Mutating a minibinder against a DUF1828 domain-containing protein

The target is a DUF1828 domain-containing protein from Pseudomonadota.

Target sequence: MMTNRTQVDLDDLIAAHEWVSCDGPFETAAYISRADGKIYWEGEGIEEELPADIEDGTLYIMVPHRREFDLGARLAIRFAADQLSGADYDQVRAIFGRRGAFARFEDLLDRRGRLQLWYDHQNQALIEALREWCEESGLELSQKRREP

Starting binder sequence: EPTREEMEEEAEEIRDEIQEIRLAYFKLLFQMKRDGKEDDEEGKKVLDFLLRKFRELSNDFDNIIDWLEEEDDDD

Structure prediction before any mutation:
């Protein structure tokens, strides 16, 4: 078990996670140095060159894609079950049986005055998932620059 | 009920929109860092709006991908 873990900045990790979670026509990636927690970015529009040894998994670890955390429809349905009336929950379940579910889900929440609560919940769930991922990866998530 | 081809077309359209949001978000983020305006409230509001739109689109993209994978599994 590791006792002195490399620290990774929370804001930097969130941004890198969002970067690698882009499913555009060009692949994106980001890598955390196990030595100092610096994040290297890869993809179109990135001018910084990667270290020559970036593929060495003993030296770098890839930032996870959003699909690794299952924080989409499952999170939304659980949020609705915990926070909304039974009637609103039934409507959310119907919404998730059709296309454009998240746009309609967030519109429903907005009409119920709950959209910001959902945004906060989403963000907290991501932070917890990233914290758990860091712990599993031998890293420590730093909260040095947290913005409310 | 949508066909597989219709769902694949929608996924591609969402992916193109995600790409536009990504470019806008990271262009603004890097510009603010370069100009020393990381604390500018107007810029942060725009970044937050883009991030929320990005997450919404990404989640709907994932729903389509899940639907397509379920169709394959039924075979």
């Amino acid at each position: 078990m590791m006792t002195n873990r490399t620290q990774v900045d929370l804001d930097d990790l969130i941004a890198a996670h969002e970067w690698v979670s882009c499913d555009g026509p060009f692949e994106t990636a980001a890598y955390i140095s196990r030595a100092d927690g610096k994040i290297y970015w890869e993809g179109e529009g990135i001018e910084e060159e990667l270290p020559a040894d970036i593929e060495d998994g003993t030296l770098y670890i890839m930032v996870p894609h959003r699909r690794e955390f299952d924080l989409g429809a499952r999170l939304a349905i659980r949020f609705a079950a915990d926070q909304l009336s039974g009637a609103d929950y039934d409507q959310v379940r119907a919404i998730f049986g059709r296309r454009g579910a998240f746009a309609r889900f967030e519109d429903l929440l907005d009409r119920r005055g709950r959209l910001q609560l959902w945004y906060d919940h989403q963000n907290q769930a991501l932070i917890e998932a990233l914290r758990e991922w860091c712990e599993e990866s031998g890293l420590e998530l730093s909260q040095k620059r947290r913005e409310p | 009920e949508p066909t597989r081809e219709e769902m694949e077309e929608e996924a591609e359209e969402i992916r193109d929109e995600i790409q536009e949001i990504r470019l806008a978000y990271f262009k603004l983020l890097f510009q603010m860092k370069r100009d020393g305006k990381e604390d500018d409230e107007e810029g942060k509001k725009v970044l937050d709006f883009l991030l929320r739109k990005f997450r919404e689109l990404s989640n709907d993209f994932d729903n389509i991908i899940d639907w397509l994978e379920e169709e394959d599994d039924d075979d």

Every structure and outcome described here is a computed prediction, with no measurement behind it.

1. Q: What does the mutation S58->F, in the binder's second helix, do to the starting design? A: It comes out ahead in the prediction and becomes the parent sequence. Serine touches target R66 and forms a backbone hydrogen bond with it. Phenylalanine gives up that bond but lies against target S21 and C22 as well as R66, so the larger nonpolar side chain probably helps by covering more surface.

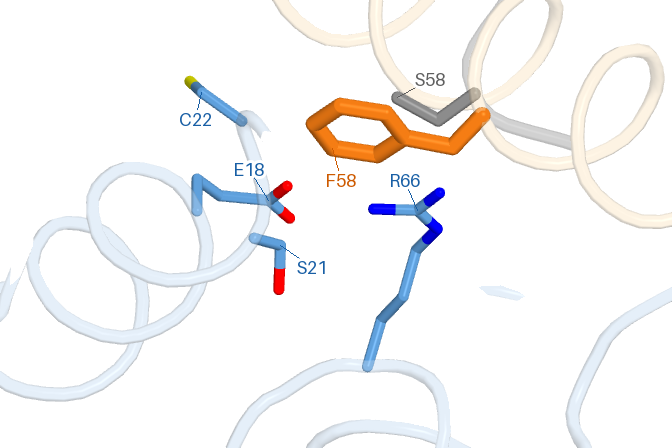
S58->F beside target E18, S21, C22 and R66, with the old side chain in gray, the new one in orange and target residues in blue. Dashes in these pictures mark polar contacts in a single prediction; some don't hold up in repeat predictions, and the text doesn't count them.

2. Q: How does K33->R, in the first helix, compare with the parent sequence? A: The two come out about level, and the mutation is not kept. Lysine and arginine each form a salt bridge with target D12, which suggests that either positive side chain serves here.

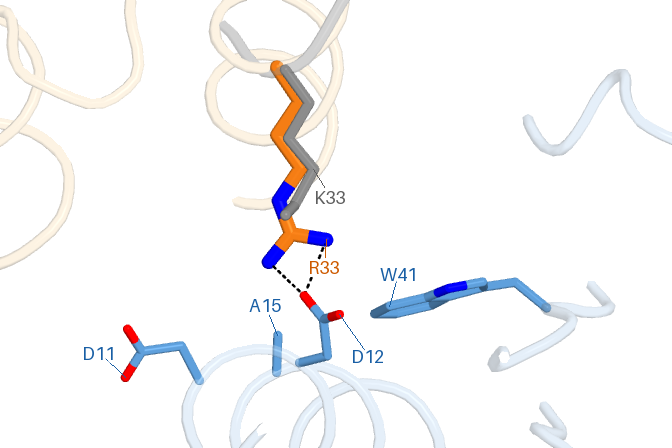
K33->R near target D11, D12, A15 and W41.

3. Q: What follows from F58->I/D62->E/D66->Y/E69->D, all in the second helix? A: The design falls far behind in the prediction. Isoleucine loses the contact with target S21. Binder E62 keeps a salt bridge to target R66 but lets go of R67, and the new residues at 66 and 69 lose R67 too. Abandoning this arginine is a plausible cause, though no single mutation can be blamed.

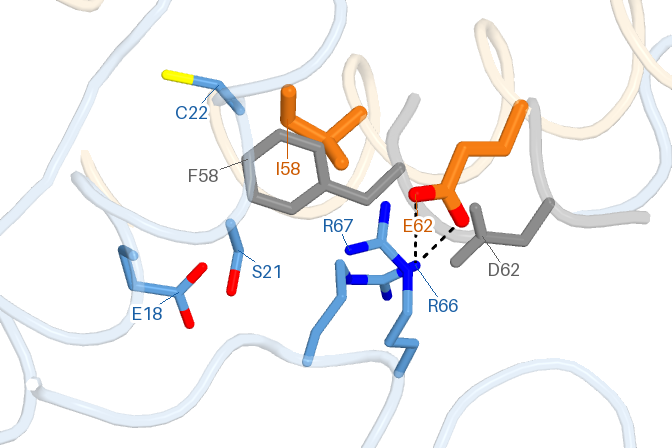
D62->E and F58->I with target E18, S21, C22, R66 and R67.

4. Q: Where does Q19->R/F30->Y, in the first helix, leave the design? A: It comes out behind the parent sequence. Binder Q19 hydrogen-bonds to the backbone of target C22 and rests on P25, whereas arginine pairs with target D23 and E27. Binder F30 lies against target W41 and I46, but tyrosine finds no lasting contact. The new salt bridges may not repay the lost packing.

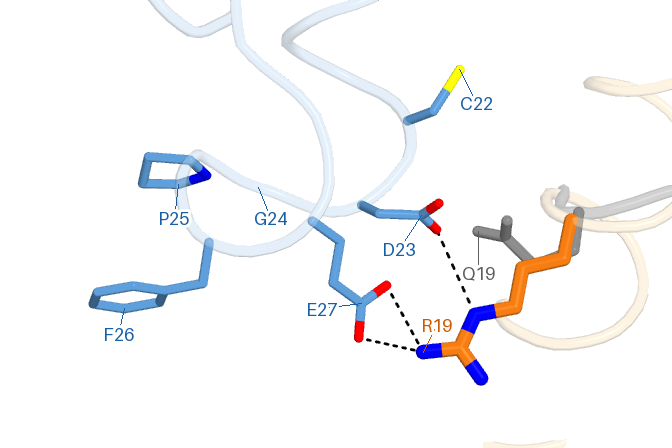
Q19->R beside the target stretch from C22 to E27.

5. Q: How does the first-helix pair E6->S/F30->K fare? A: The prediction puts it behind. Position 6 has no steady contact before or after, while lysine at 30 leaves target W41 and only grazes I46. Replacing an aromatic ring with a charged chain at this hydrophobic patch is the likelier cause, although neither mutation is tried alone.

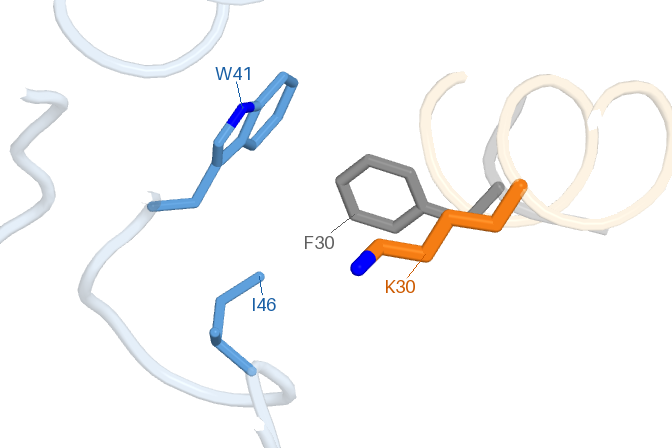
F30->K with target W41 and I46.

6. Q: What happens with Q19->M/D66->S, one mutation in each helix? A: The design lands far behind. It cannot be placed reliably on the target, so its new contacts are unknown. In the parent sequence, Q19 hydrogen-bonds to the backbone of target C22 and D66 pairs with target R67. Methionine lacks the amide and serine lacks the charge, so either loss could matter.

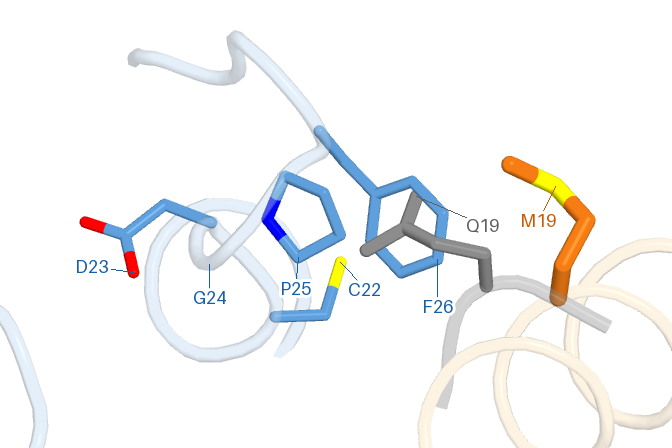
Q19->M near target C22, D23, G24, P25 and F26.

7. Q: What is the effect of E10->W/F54->W, which puts a tryptophan in each helix? A: This round comes out behind. Position 10 still touches target R99, and binder W54 reaches target E18 as well as C22. However, binder F58 loses target S21 and C22, and binder I18 loses C22. The larger ring at 54 may push its neighbors off the surface they share.

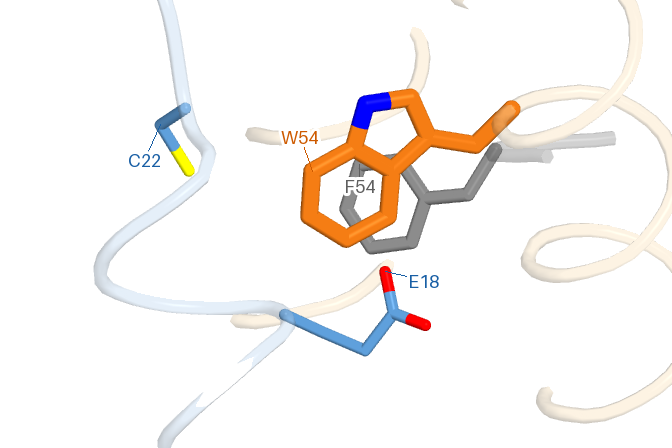
F54->W beside target E18 and C22.

8. Q: How does P2->D/R22->H/R52->N/F58->M, spread over both helices, compare? A: It comes out ahead, and all four mutations enter the parent sequence. Position 2 loses a faint contact with target R99. Binder H22 stays on target W19 and C22, N52 stays on target Y119, and M58 keeps target S21 and R66 but leaves C22. Elsewhere, binder R15, F54 and E56 settle against target D23, E18 and E106, respectively. The overall fit may improve, but the contacts single out no mutation.

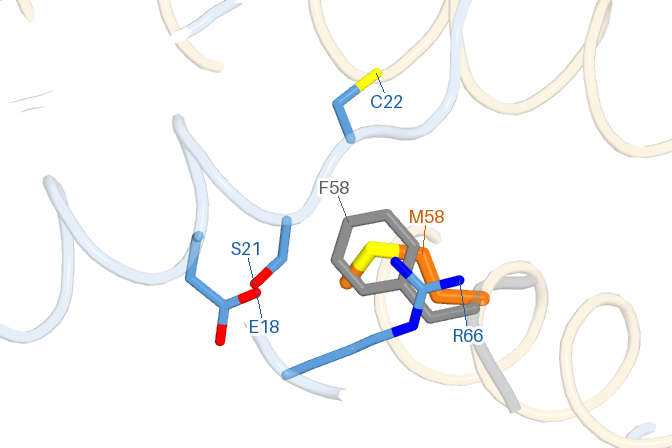
F58->M with target E18, S21, C22 and R66.

9. Q: What comes of E1->L/M7->Q/N59->L/F61->E? A: The prediction is about even, and the parent sequence stands. Position 1, at the binder's tip, stays clear of the target, and Q7 keeps the contact with target R99. In the second helix, L59 still touches target F102 but loses the hydrogen bond to Q122. Binder E61 pairs with target R66 while sitting near the like charge of target D23. Gains and losses may cancel.

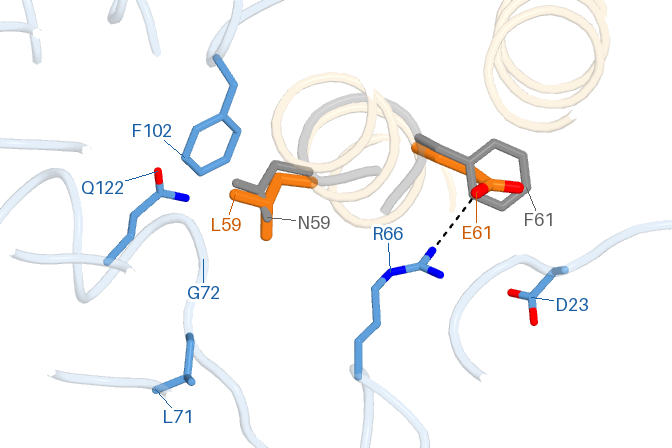
N59->L and F61->E among target D23, R66, L71, G72, F102 and Q122.

10. Q: How does E56->W, in the second helix, fare? A: It comes out far behind. Glutamate lies against target F102, A103 and E106, despite sharing the charge of E106. Tryptophan removes that repulsion but loses target F102, and binder N59 loses its hydrogen bond to target Q122. The rigid double ring is probably too bulky for this site.

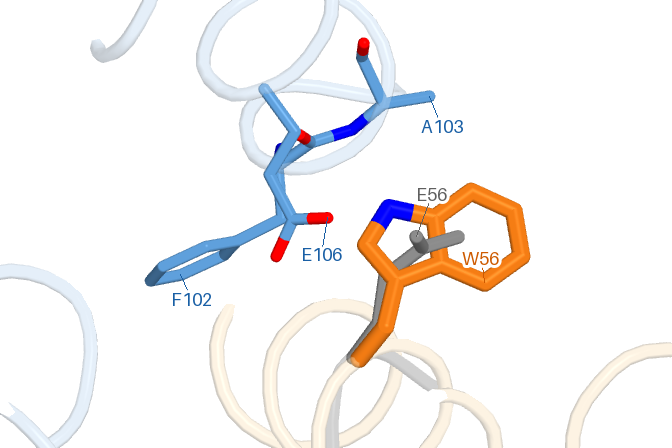
E56->W beside target F102, A103 and E106.

11. Q: What does F26->I do in the binder's first helix? A: It drops the design far behind in the prediction. Phenylalanine spans target A15, E18, W19 and W41, whereas isoleucine reaches only the tryptophans. Since this is the sole mutation, hydrophobicity alone appears insufficient, and the broad, flat ring seems to matter.

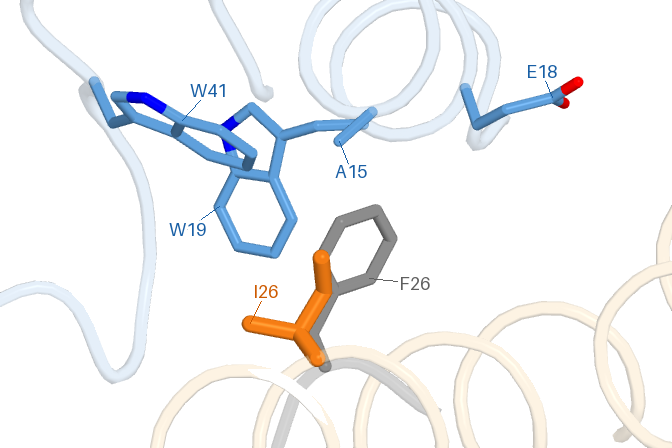
F26->I with target A15, E18, W19 and W41.

12. Q: Where does E70->Q, near the end of the second helix, leave the design? A: It finishes about level and is not carried forward. Neither side chain has a lasting contact with the target, which probably explains why removing the charge matters little.

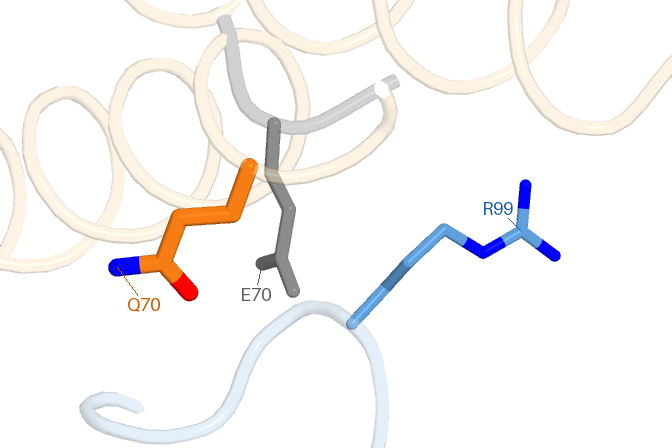
E70->Q shown with target R99.

13. Q: How does E56->K compare with the parent sequence? A: The two are roughly tied, so glutamate stays. Lysine also touches target F102, A103 and E106, without the like-charge repulsion, but forms no salt bridge there. Taken with round 10, this suggests that fit matters more than charge at position 56.

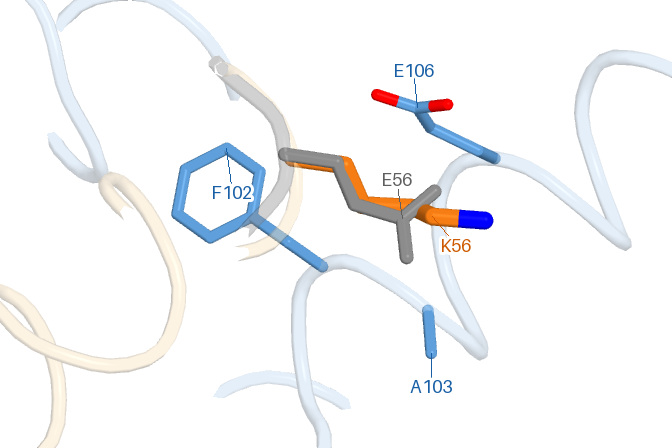
E56->K near target F102, A103 and E106.

14. Q: What follows from F26->E in the binder? A: The design comes out far behind, and the prediction offers no dependable arrangement of the complex. Glutamate would put a negative charge near target E18 and remove the ring that covers target W19 and W41. As in round 11, phenylalanine looks like an anchor.

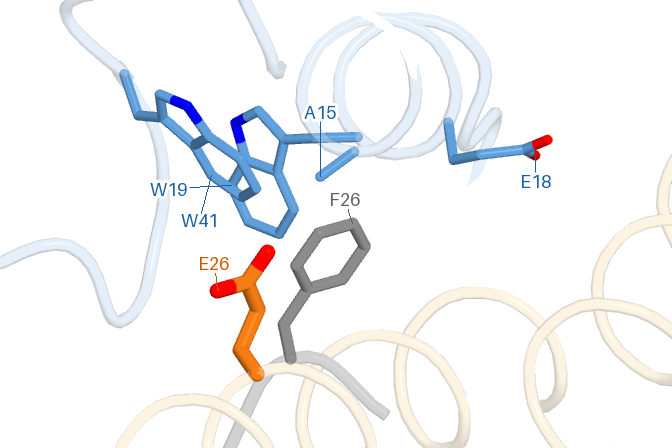
F26->E beside target A15, E18, W19 and W41.

15. Q: What is the effect of N59->T, in the second helix? A: It falls far behind. Threonine keeps the contact with target F102 but loses the hydrogen bond to Q122, and binder N63 slips off F102. Leucine loses the same bond in round 9 with no net penalty, albeit alongside other mutations, so that bond may not be the whole explanation. Threonine's branching near the backbone may also suit this helical site poorly.

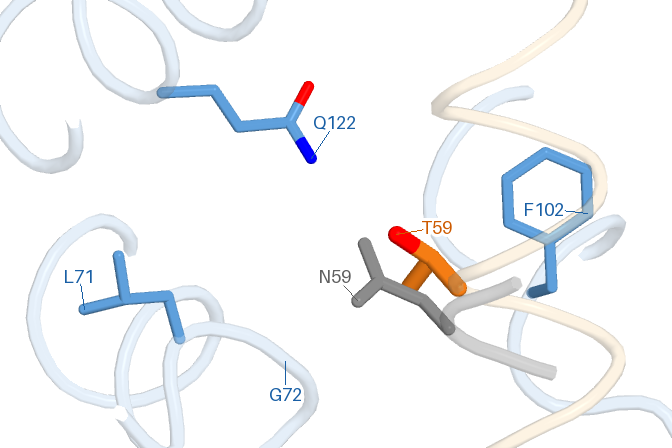
N59->T with target L71, G72, F102 and Q122.

16. Q: How does the second-helix pair L51->T/D66->Y fare? A: It ends up behind in the prediction. Leucine rests against target E18, which the shorter threonine only brushes. Tyrosine at 66 loses the salt bridge to target R67 and gains nothing in its place, as in round 3. Either loss could account for the result.

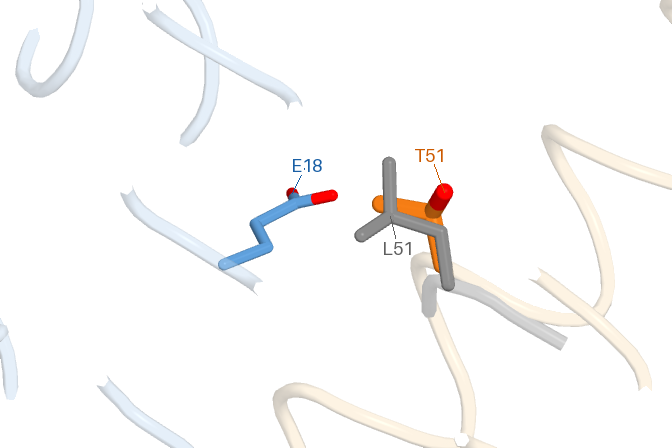
L51->T beside target E18.

17. Q: What happens with E56->M/N63->H, both in the second helix? A: The design comes out ahead and becomes the parent sequence. Methionine keeps the contacts with target F102, A103 and E106 without a clashing charge. Histidine trades target F102 for F96, lying against it and hydrogen-bonding to its backbone. Binder H22 also gains hydrogen bonds to the backbone of target E18 and W19. Both mutations are plausible contributors, and their effects cannot be separated.

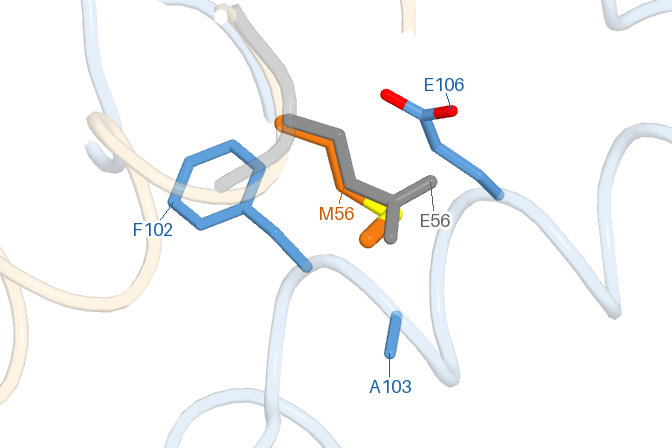
E56->M with target F102, A103 and E106.

18. Q: Where does I18->M/F30->R/N52->K/R55->L, across both helices, leave the design? A: It comes out far behind. Position 18 remains at the fringe of the interface, and 52 stays on target Y119. Arginine at 30 loses target W19 and W41 and scarcely reaches I46. Leucine at 55 gives up a salt bridge to target E18 and a hydrogen bond to N123, while binder N59 loses its bond to target Q122. The mutations at 30 and 55 are the likeliest causes.

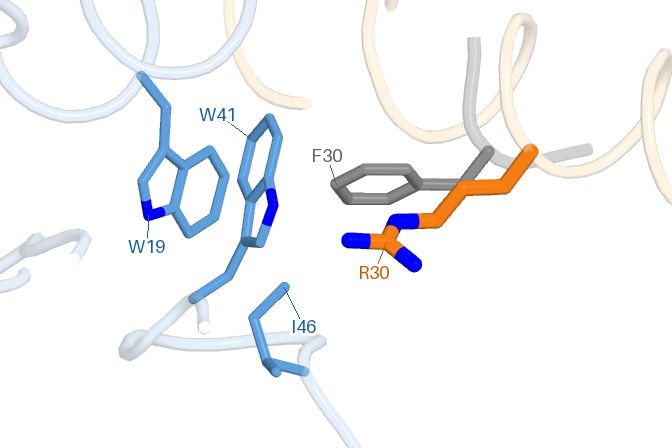
F30->R near target W19, W41 and I46.

The best design overall comes from round 17 and is far ahead of the start, with a confidently predicted interface. It carries P2->D/R22->H/R52->N/E56->M/S58->M/N63->H.

Final binder sequence: EDTREEMEEEAEEIRDEIQEIHLAYFKLLFQMKRDGKEDDEEGKKVLDFLLNKFRMLMNDFDHIIDWLEEEDDDD

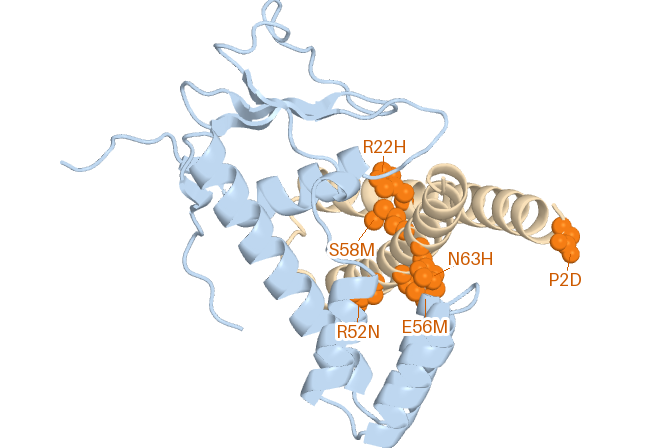
The whole final complex, with the target in pale blue, the binder in pale orange and side chains that differ from the start as orange spheres.

On the binder's first helix, the predictions favor phenylalanine at 26 and 30, covering the hydrophobic patch of target W19, W41 and I46. The evidence is direct for 26, while 30 changes only alongside other positions. Nearby, binder H22 hydrogen-bonds to the target backbone.

On the second helix, they favor a sizeable nonpolar side chain at 58, phenylalanine or methionine, against target S21 and R66, and a flexible one at 56 that stays on target F102. Polar residues complete the modelled interface: binder R55 pairs with target E18, N59 bonds to target Q122, H63 bonds to the backbone of target F96, and the acidic D62, D66 and E69 meet the basic patch of target R66 and R67. Binder D60 bonds to the target backbone from A101 to A103, though no round tests it.

The predictions disfavor isoleucine or glutamate at binder position 26, tryptophan at 56 and threonine at 59. With less certainty, because the mutations come in groups, they also disfavor polar or charged replacements at 30, extra bulk at 54, replacing Q19, and giving up the salt bridges to target E18 and R67.